Student: The target is an autophagy-related protein, with this sequence: MKSSFKETHAFLKRKSESELIRAQYPDRIPIICERAENSDIAEIDKIKYMVPYDLTVGQFAYVIRKRIKLESQKALFIFIDEILPPAGGLMSAIYAEHRDQDGFLYVKYSGENTFGAA

The starting minibinder is: MTKEDADELIWTDIAVYVASLRRAGVSSEERKKKARKRIAEFKELVKEHGLDDLVKELEEMIDQ

Co-folded model of the target and the binder:
Amino acid sequence: MKSSFKETHAFLKRKSESELIRAQYPDRIPIICERAENSDIAEIDKIKYMVPYDLTVGQFAYVIRKRIKLESQKALFIFIDEILPPAGGLMSAIYAEHRDQDGFLYVKYSGENTFGAA
Amino acid sequence: MTKEDADELIWTDIAVYVASLRRAGVSSEERKKKARKRIAEFKELVKEHGLDDLVKELEEMIDQ
């Protein structure tokens, strides 16, 4: 399993990066999206995303499905703080409530609907 | 704007566009047609940042 963004980047570096994104792209939400541990779903090749304020959870899940080339019959679940948010929820609302102190929203994806159940 | 930022922003713009068309009930064939038109709108930005492979990646994504 590859080391996470938090494990490979110091807090001050992560905070500096998120602040730069917010300054350059003020209408975007900075997101780190990584595979949940013990999932057998494909690993993503890009973890950093800058998404518009009006994107829903369901739309973001679709973006991730396309990034990992997930077959249409296979399930994908998105977790924030180990909670499965509703598909119609706005990523911007989740960011306001759940963003990390470093300024990124941390998202996990899995092929299973229970966080860490693999 | 860095090359990596441009790559991500363009790729995500197209993916989000297709997601919104799908949610609106647009047929798969019409979604592909509309997405290809939108990809063409990025042609100059793609050339500016040397993202020649990105167009191929986008075509593969919309054909999934």

Every structure and binding change we discuss is a computational prediction, not an observation.

Before I put Trp11Leu+Met61Ile on the order sheet, does it hurt binding?

Tutor: Yes, predicted binding suffers. The binder's Trp11, in helix 1, rests against the target's Lys66 and Arg67, while Leu11 meets Tyr62 and Lys66. In helix 3, Met61 lies against the target's Lys66, but Ile61 only grazes Tyr62. The binder shifts, gaining salt bridges while its Val18 and Ala19 leave the target's Tyr62. The smaller or branched replacements may fit less well, though neither is isolated.

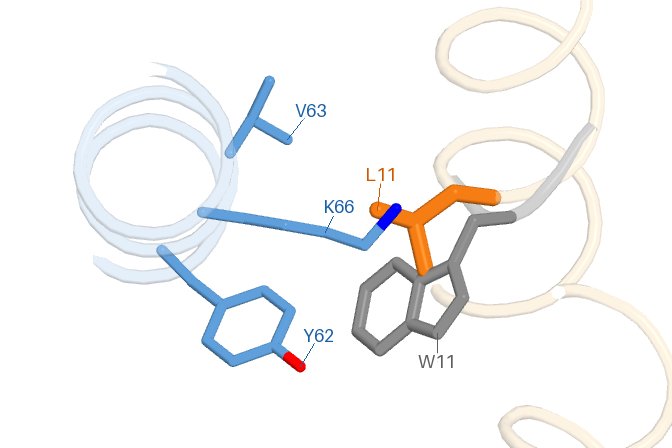
Trp11Leu near the target's Tyr62, Val63 and Lys66, with the old binder laid onto the new pose, the old side chain gray, the new one orange and target residues blue. Throughout, dashed lines are the polar contacts of just the one model drawn; some don't hold up in repeat predictions, and the text doesn't count them.

Student: What is the expected affinity change for the Met1Trp mutant?

Tutor: A decrease. Met1, at the binder's tip, just brushes the target's Tyr25, and tryptophan settles against it. That looks like an added contact, so the contacts don't explain the loss.

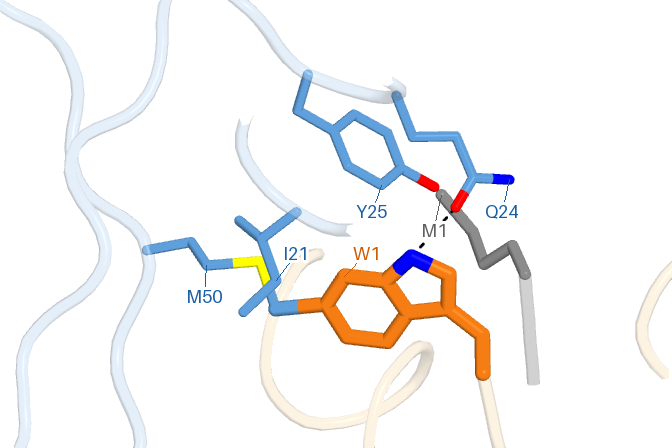
Met1Trp near the target's Ile21, Gln24, Tyr25 and Met50, with the old binder laid onto the new pose.

Student: Is Glu8Ser+Ala19Leu tolerated without loss of affinity?

Tutor: Yes, and predicted affinity even improves greatly. Both sit in helix 1. Like Glu8, Ser8 touches the target's Tyr49, but its hydrogen bond goes to the backbone of Lys48 instead of Met50. Leu19 keeps alanine's partners, the target's Gln59 and Tyr62, and offers them more nonpolar surface. The binder's Asp7 and Glu57 also gain salt bridges to the target's Arg67, and Trp11 hydrogen-bonds to the backbone of the target's Val63. Serine may let the helix settle while leucine fills space, but the credit can't be divided. This mutant becomes the parent.

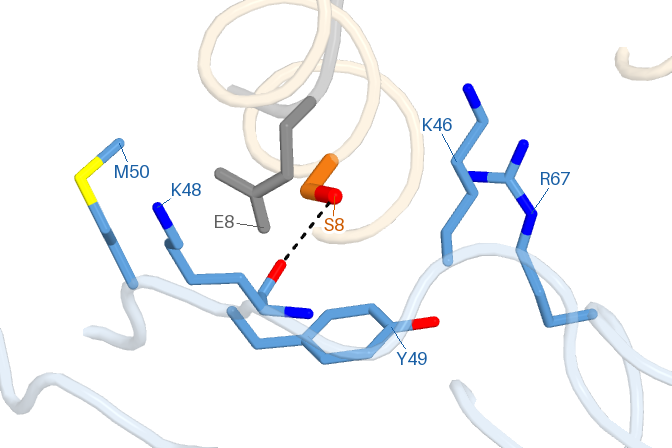
Glu8Ser among the target's Lys46, Lys48, Tyr49, Met50 and Arg67.

Student: Does Met1Phe+Asp7Tyr make the binder stickier?

Tutor: No, it is predicted to be far less sticky. Phe1 adds the target's Gln24 to methionine's contact with Tyr25. Tyr7 trades aspartate's salt bridge with the target's Arg67 for a hydrogen bond, and leans on Arg67 and Lys46. Further along, contacts rearrange, and the binder's Ser8 loses the target's Tyr49. Either substitution could be responsible, so the parent stands.

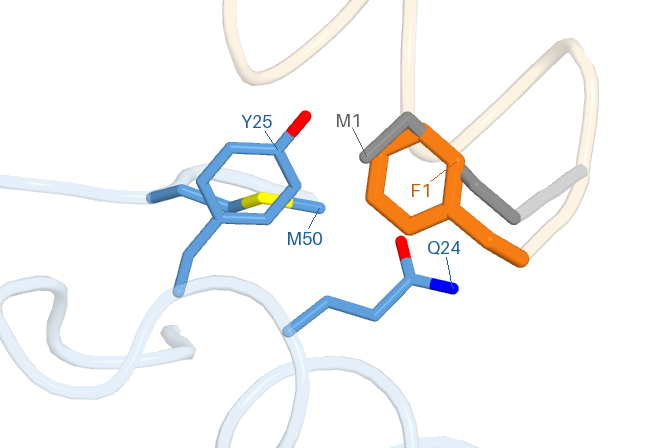
Met1Phe beside the target's Gln24, Tyr25 and Met50, with the old binder laid onto the new pose.

Student: What happens to affinity when Trp11Gln+Gln64Trp is introduced?

Tutor: Modelled affinity falls sharply. Gln11 keeps the hydrogen bond to the target's Val63 backbone and still touches Arg67, but loses Lys66. At the binder's far end, Gln64 hardly reaches the target's Lys66, whereas Trp64 lies against it and Tyr62. The salt bridges from the binder's Glu57 and Glu60 to the target's Arg67 and Lys69 disappear. A ring at the terminus seems a poor exchange for one at position 11.

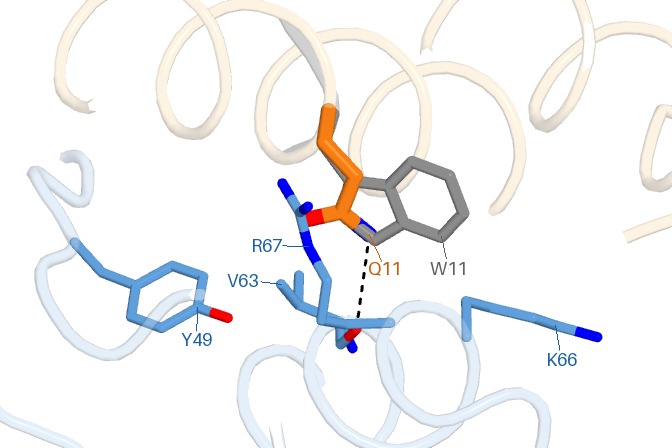
Trp11Gln near the target's Tyr49, Val63, Lys66 and Arg67.

Student: Before I order Ala15Arg+Met61Gln, does it hurt binding?

Tutor: Yes, predicted binding suffers badly. Ala15, in helix 1, nestles against the target's Tyr62 and Val63. Arginine instead puts its positive charge beside the target's Lys66, and Gln61 gives up methionine's hold on that lysine. The binder's Asp7 also loses its salt bridge to the target's Arg67. Repulsion and lost nonpolar contact are both plausible causes.

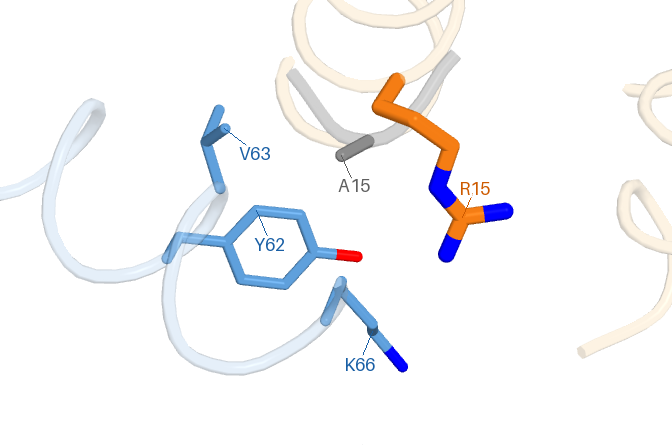
Ala15Arg beside the target's Tyr62, Val63 and Lys66.

Student: What affinity change is expected for Asp5Gln?

Tutor: An increase. Both side chains, early in helix 1, lie against the target's Met50, so the contacts don't explain it. Perhaps a neutral, longer side chain suits a nonpolar neighbor better than a carboxylate does. This is the new parent.

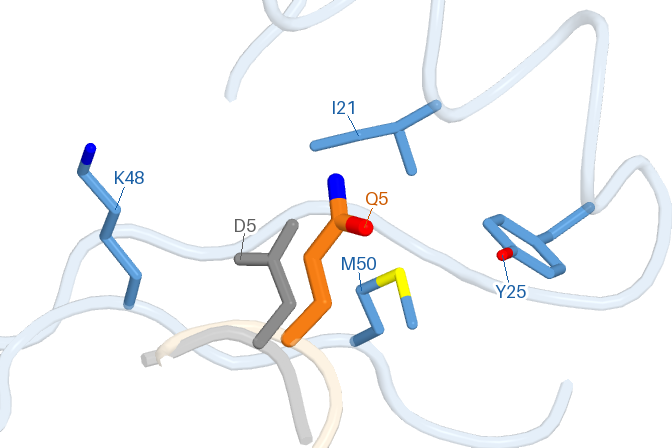
Asp5Gln near the target's Ile21, Tyr25, Lys48 and Met50.

Student: Is Leu54Trp tolerated without loss of affinity?

Tutor: No, affinity is lost in the prediction. Leucine and tryptophan alike only skim the target's Arg67 from helix 3, and the binder's nearby Glu57 loses its salt bridge to that arginine. The ring may disturb that pairing while adding nothing of its own.

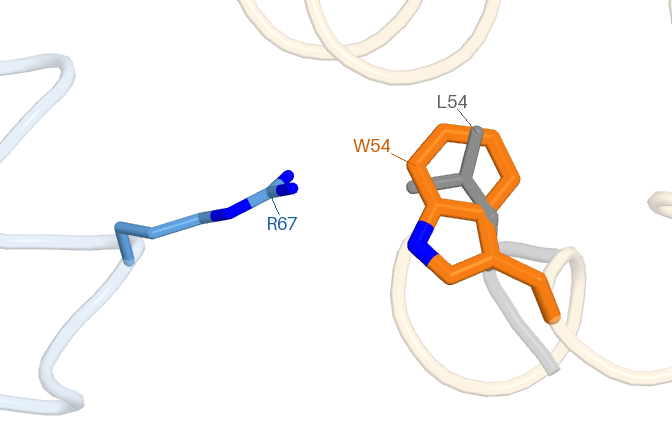
Leu54Trp beside the target's Arg67.

Student: Does Asp7Glu+Leu54Asp make it stickier?

Tutor: No, much less sticky, by the prediction. In this parent, Asp7 forms salt bridges with the target's Lys46 and Arg67. Glu7 keeps the Arg67 bridge and merely touches Lys46, which now pairs with the binder's Asp54. The binder's Glu57 ends up near the target's Asp45, a like charge. That repulsion, or losing a leucine that may support the binder's fold, could outweigh the new pair.

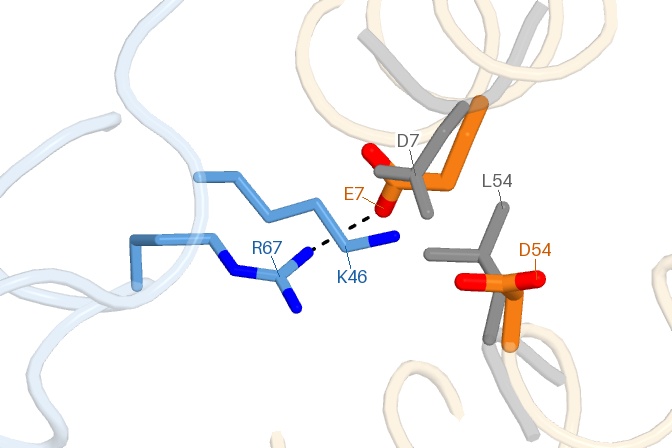
Asp7Glu+Leu54Asp with the target's Lys46 and Arg67.

Student: What happens to affinity with Asp7Tyr alone?

Tutor: Predicted affinity holds about steady, and the parent stays. Tyrosine gives up the salt bridges but lies along the target's Lys46 and Arg67, hydrogen-bonding to the latter, which may compensate. This suggests that the large loss with Met1Phe+Asp7Tyr came from Phe1 or the combination, although that parent still had Asp5.

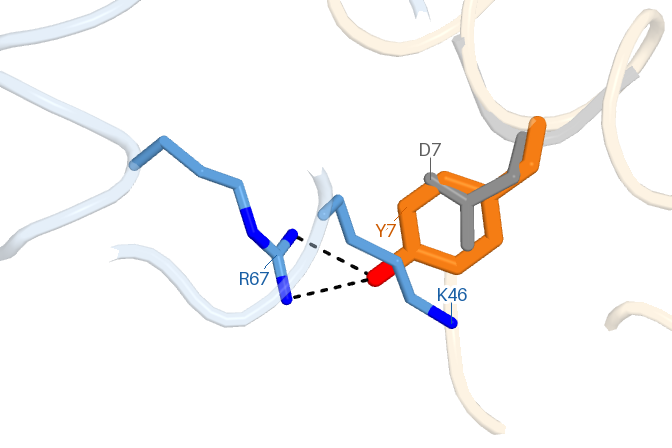
Asp7Tyr with the target's Lys46 and Arg67.

Student: If I put Leu9Ile+Leu19Val on the order sheet, does binding suffer?

Tutor: Yes, the predicted loss is large. Leu9 touches the target's Arg28, while Ile9 touches Met50 instead. Val19 still meets the target's Gln59 and Tyr62 with a shorter side chain, and the binder's Ser8 slips off the target's Tyr49. Both replacements branch close to the backbone, which helices generally like less than leucine, so helix 1 may be less stable or less snug.

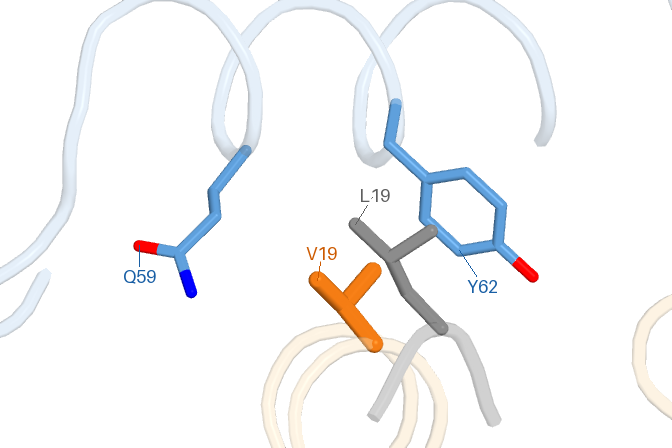
Leu19Val against the target's Gln59 and Tyr62.

Student: What is the expected affinity change for Trp11Phe+Thr12Ile?

Tutor: An increase. Phe11 cannot make tryptophan's hydrogen bond to the target's Val63 backbone, but it rests on Val63 as well as Lys66 and Arg67. Thr12 only grazes the target's Tyr49, Val51, Pro52 and Val63, whereas Ile12 sits firmly against Tyr49, Val51 and Val63. Replacing a hydroxyl with hydrocarbon plausibly suits this nonpolar patch, even though the binder's Ser8 loses its bond to the target's Lys48 backbone. Neither substitution is isolated, and both pass into the new parent.

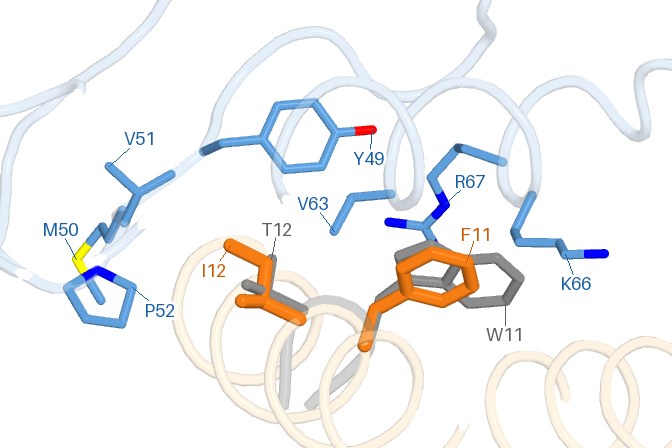
Trp11Phe+Thr12Ile among the target's Tyr49, Val51, Pro52, Val63, Lys66 and Arg67.

Student: Is Phe11His+Met61Gln tolerated without loss of affinity?

Tutor: No, computed affinity drops steeply. His11 hydrogen-bonds to the target's Arg67 but leaves Val63 and Lys66. Gln61 swaps methionine's contact with that lysine for a hydrogen bond to its backbone. The binder's Asp7, Glu57 and Glu60 lose salt bridges to the target's Lys46, Arg67 and Lys69, respectively. The new polar bonds apparently don't repay these losses.

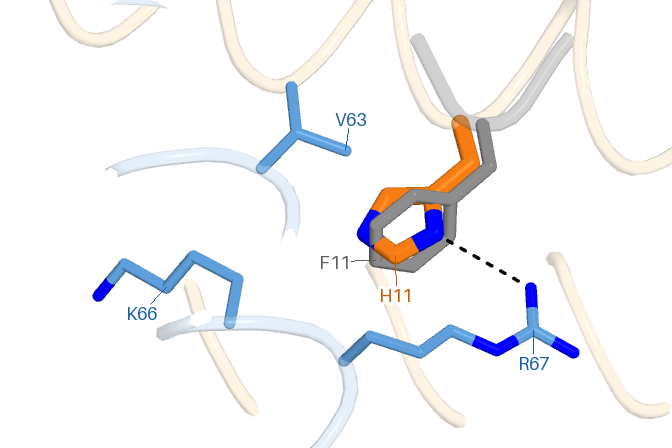
Phe11His near the target's Val63, Lys66 and Arg67.

Student: Does Gln64Glu make the binder stickier?

Tutor: No, it is predicted to be about equally sticky, so it isn't carried forward. Glutamate turns a glancing contact with the target's Lys66 into a salt bridge. At a chain end, where water probably competes for both charges, such a pair may be worth little.

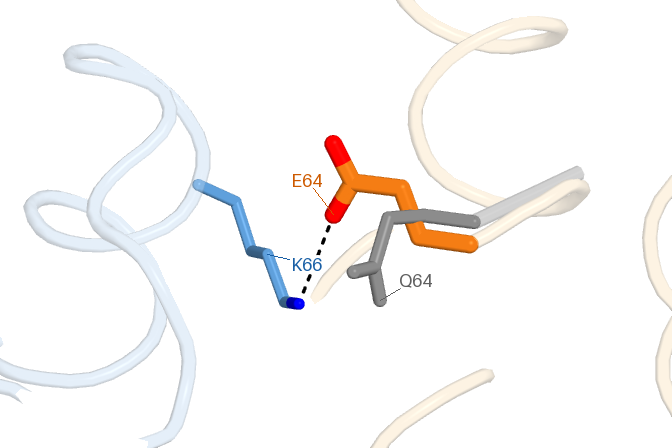
Gln64Glu beside the target's Lys66.

Student: What happens to affinity when Ile12Trp+Ala15Met is introduced?

Tutor: Predicted affinity falls a long way. Trp12 keeps isoleucine's partners and also reaches the target's Pro52, Leu55 and Phe60. Met15 touches the target's Val63 where alanine touched Tyr62, and the binder's Phe11 loses the target's Lys66. The wider contact doesn't explain a loss, but two enlarged side chains a helical turn apart may crowd the site.

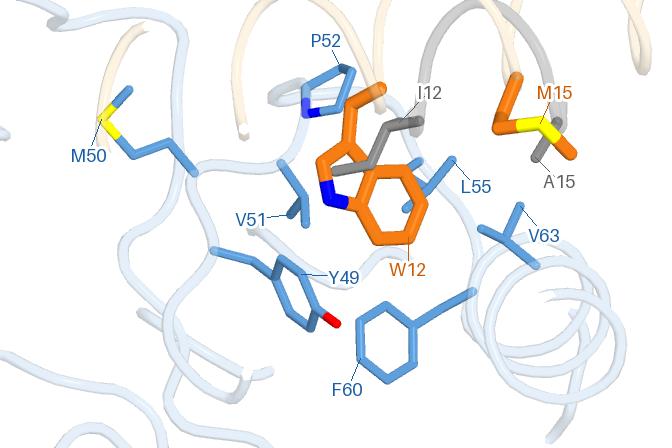
Ile12Trp+Ala15Met among the target's Tyr49, Val51, Pro52, Leu55, Phe60 and Val63.

Student: Before I order Ser27Ala, does it hurt binding?

Tutor: No, the prediction is essentially neutral. Position 27 lies in a binder loop, and neither side chain makes lasting contact with the target. The parent is unchanged.

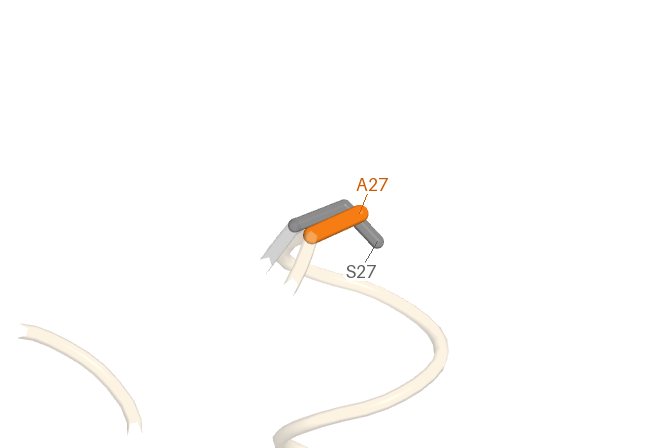
Ser27Ala, with no target residue close enough to be drawn.

Student: What affinity change is expected for Ser8Tyr+Glu60Tyr?

Tutor: A large decrease. In this parent, Ser8 touches the target's Tyr49 and hydrogen-bonds to the Met50 backbone. Tyr8 spreads over Lys48, Tyr49 and Met50 but loses that bond. Tyr60 still touches the target's Lys69, without glutamate's salt bridge. Each ring displaces a polar interaction, and either could account for the drop.

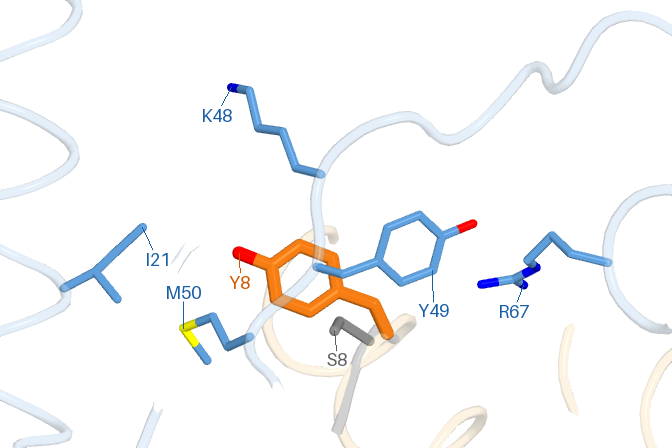
Ser8Tyr near the target's Ile21, Lys48, Tyr49, Met50 and Arg67.

Student: Which design comes out best?

Tutor: The current parent, carrying Asp5Gln+Glu8Ser+Trp11Phe+Thr12Ile+Ala19Leu. It is predicted to bind far better than the starting design, with a confidently modelled interface.

Its sequence is: MTKEQADSLIFIDIAVYVLSLRRAGVSSEERKKKARKRIAEFKELVKEHGLDDLVKELEEMIDQ

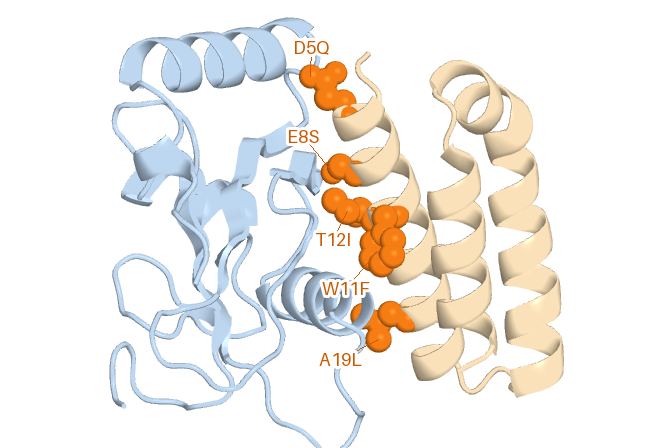
The final complex, with the target pale blue, the binder pale orange and side chains that differ from the start as orange spheres.

Student: So what does this target want from a binder?

Tutor: The predictions favor a nonpolar face on helix 1, sized to fit. That means Phe11 against the target's Val63, Lys66 and Arg67, Ile12 against Tyr49, Val51 and Val63, a small Ala15 against Tyr62, and Leu19 against Gln59 and Tyr62. Earlier in the helix, they favor a neutral Gln5 beside the target's Met50 and a small Ser8 that can hydrogen-bond to the backbone of that strand.

Around this face, they favor acidic binder residues opposite the target's positive charges: Asp7 with Lys46 and Arg67, though tyrosine does about as well, Glu57 with Arg67, and Glu60 with Lys69. The binder's Met61 adds nonpolar contact with the target's Lys66.

They disfavor aromatic rings at binder position 1 and tryptophan at 54. From paired substitutions, and so less certainly, they also disfavor polar side chains at 11 and 61, bulk at 8, 12 and 15, a shorter side chain at 19, and positive charge near the target's Lys66. An extra contact or salt bridge is no guarantee of better predicted binding.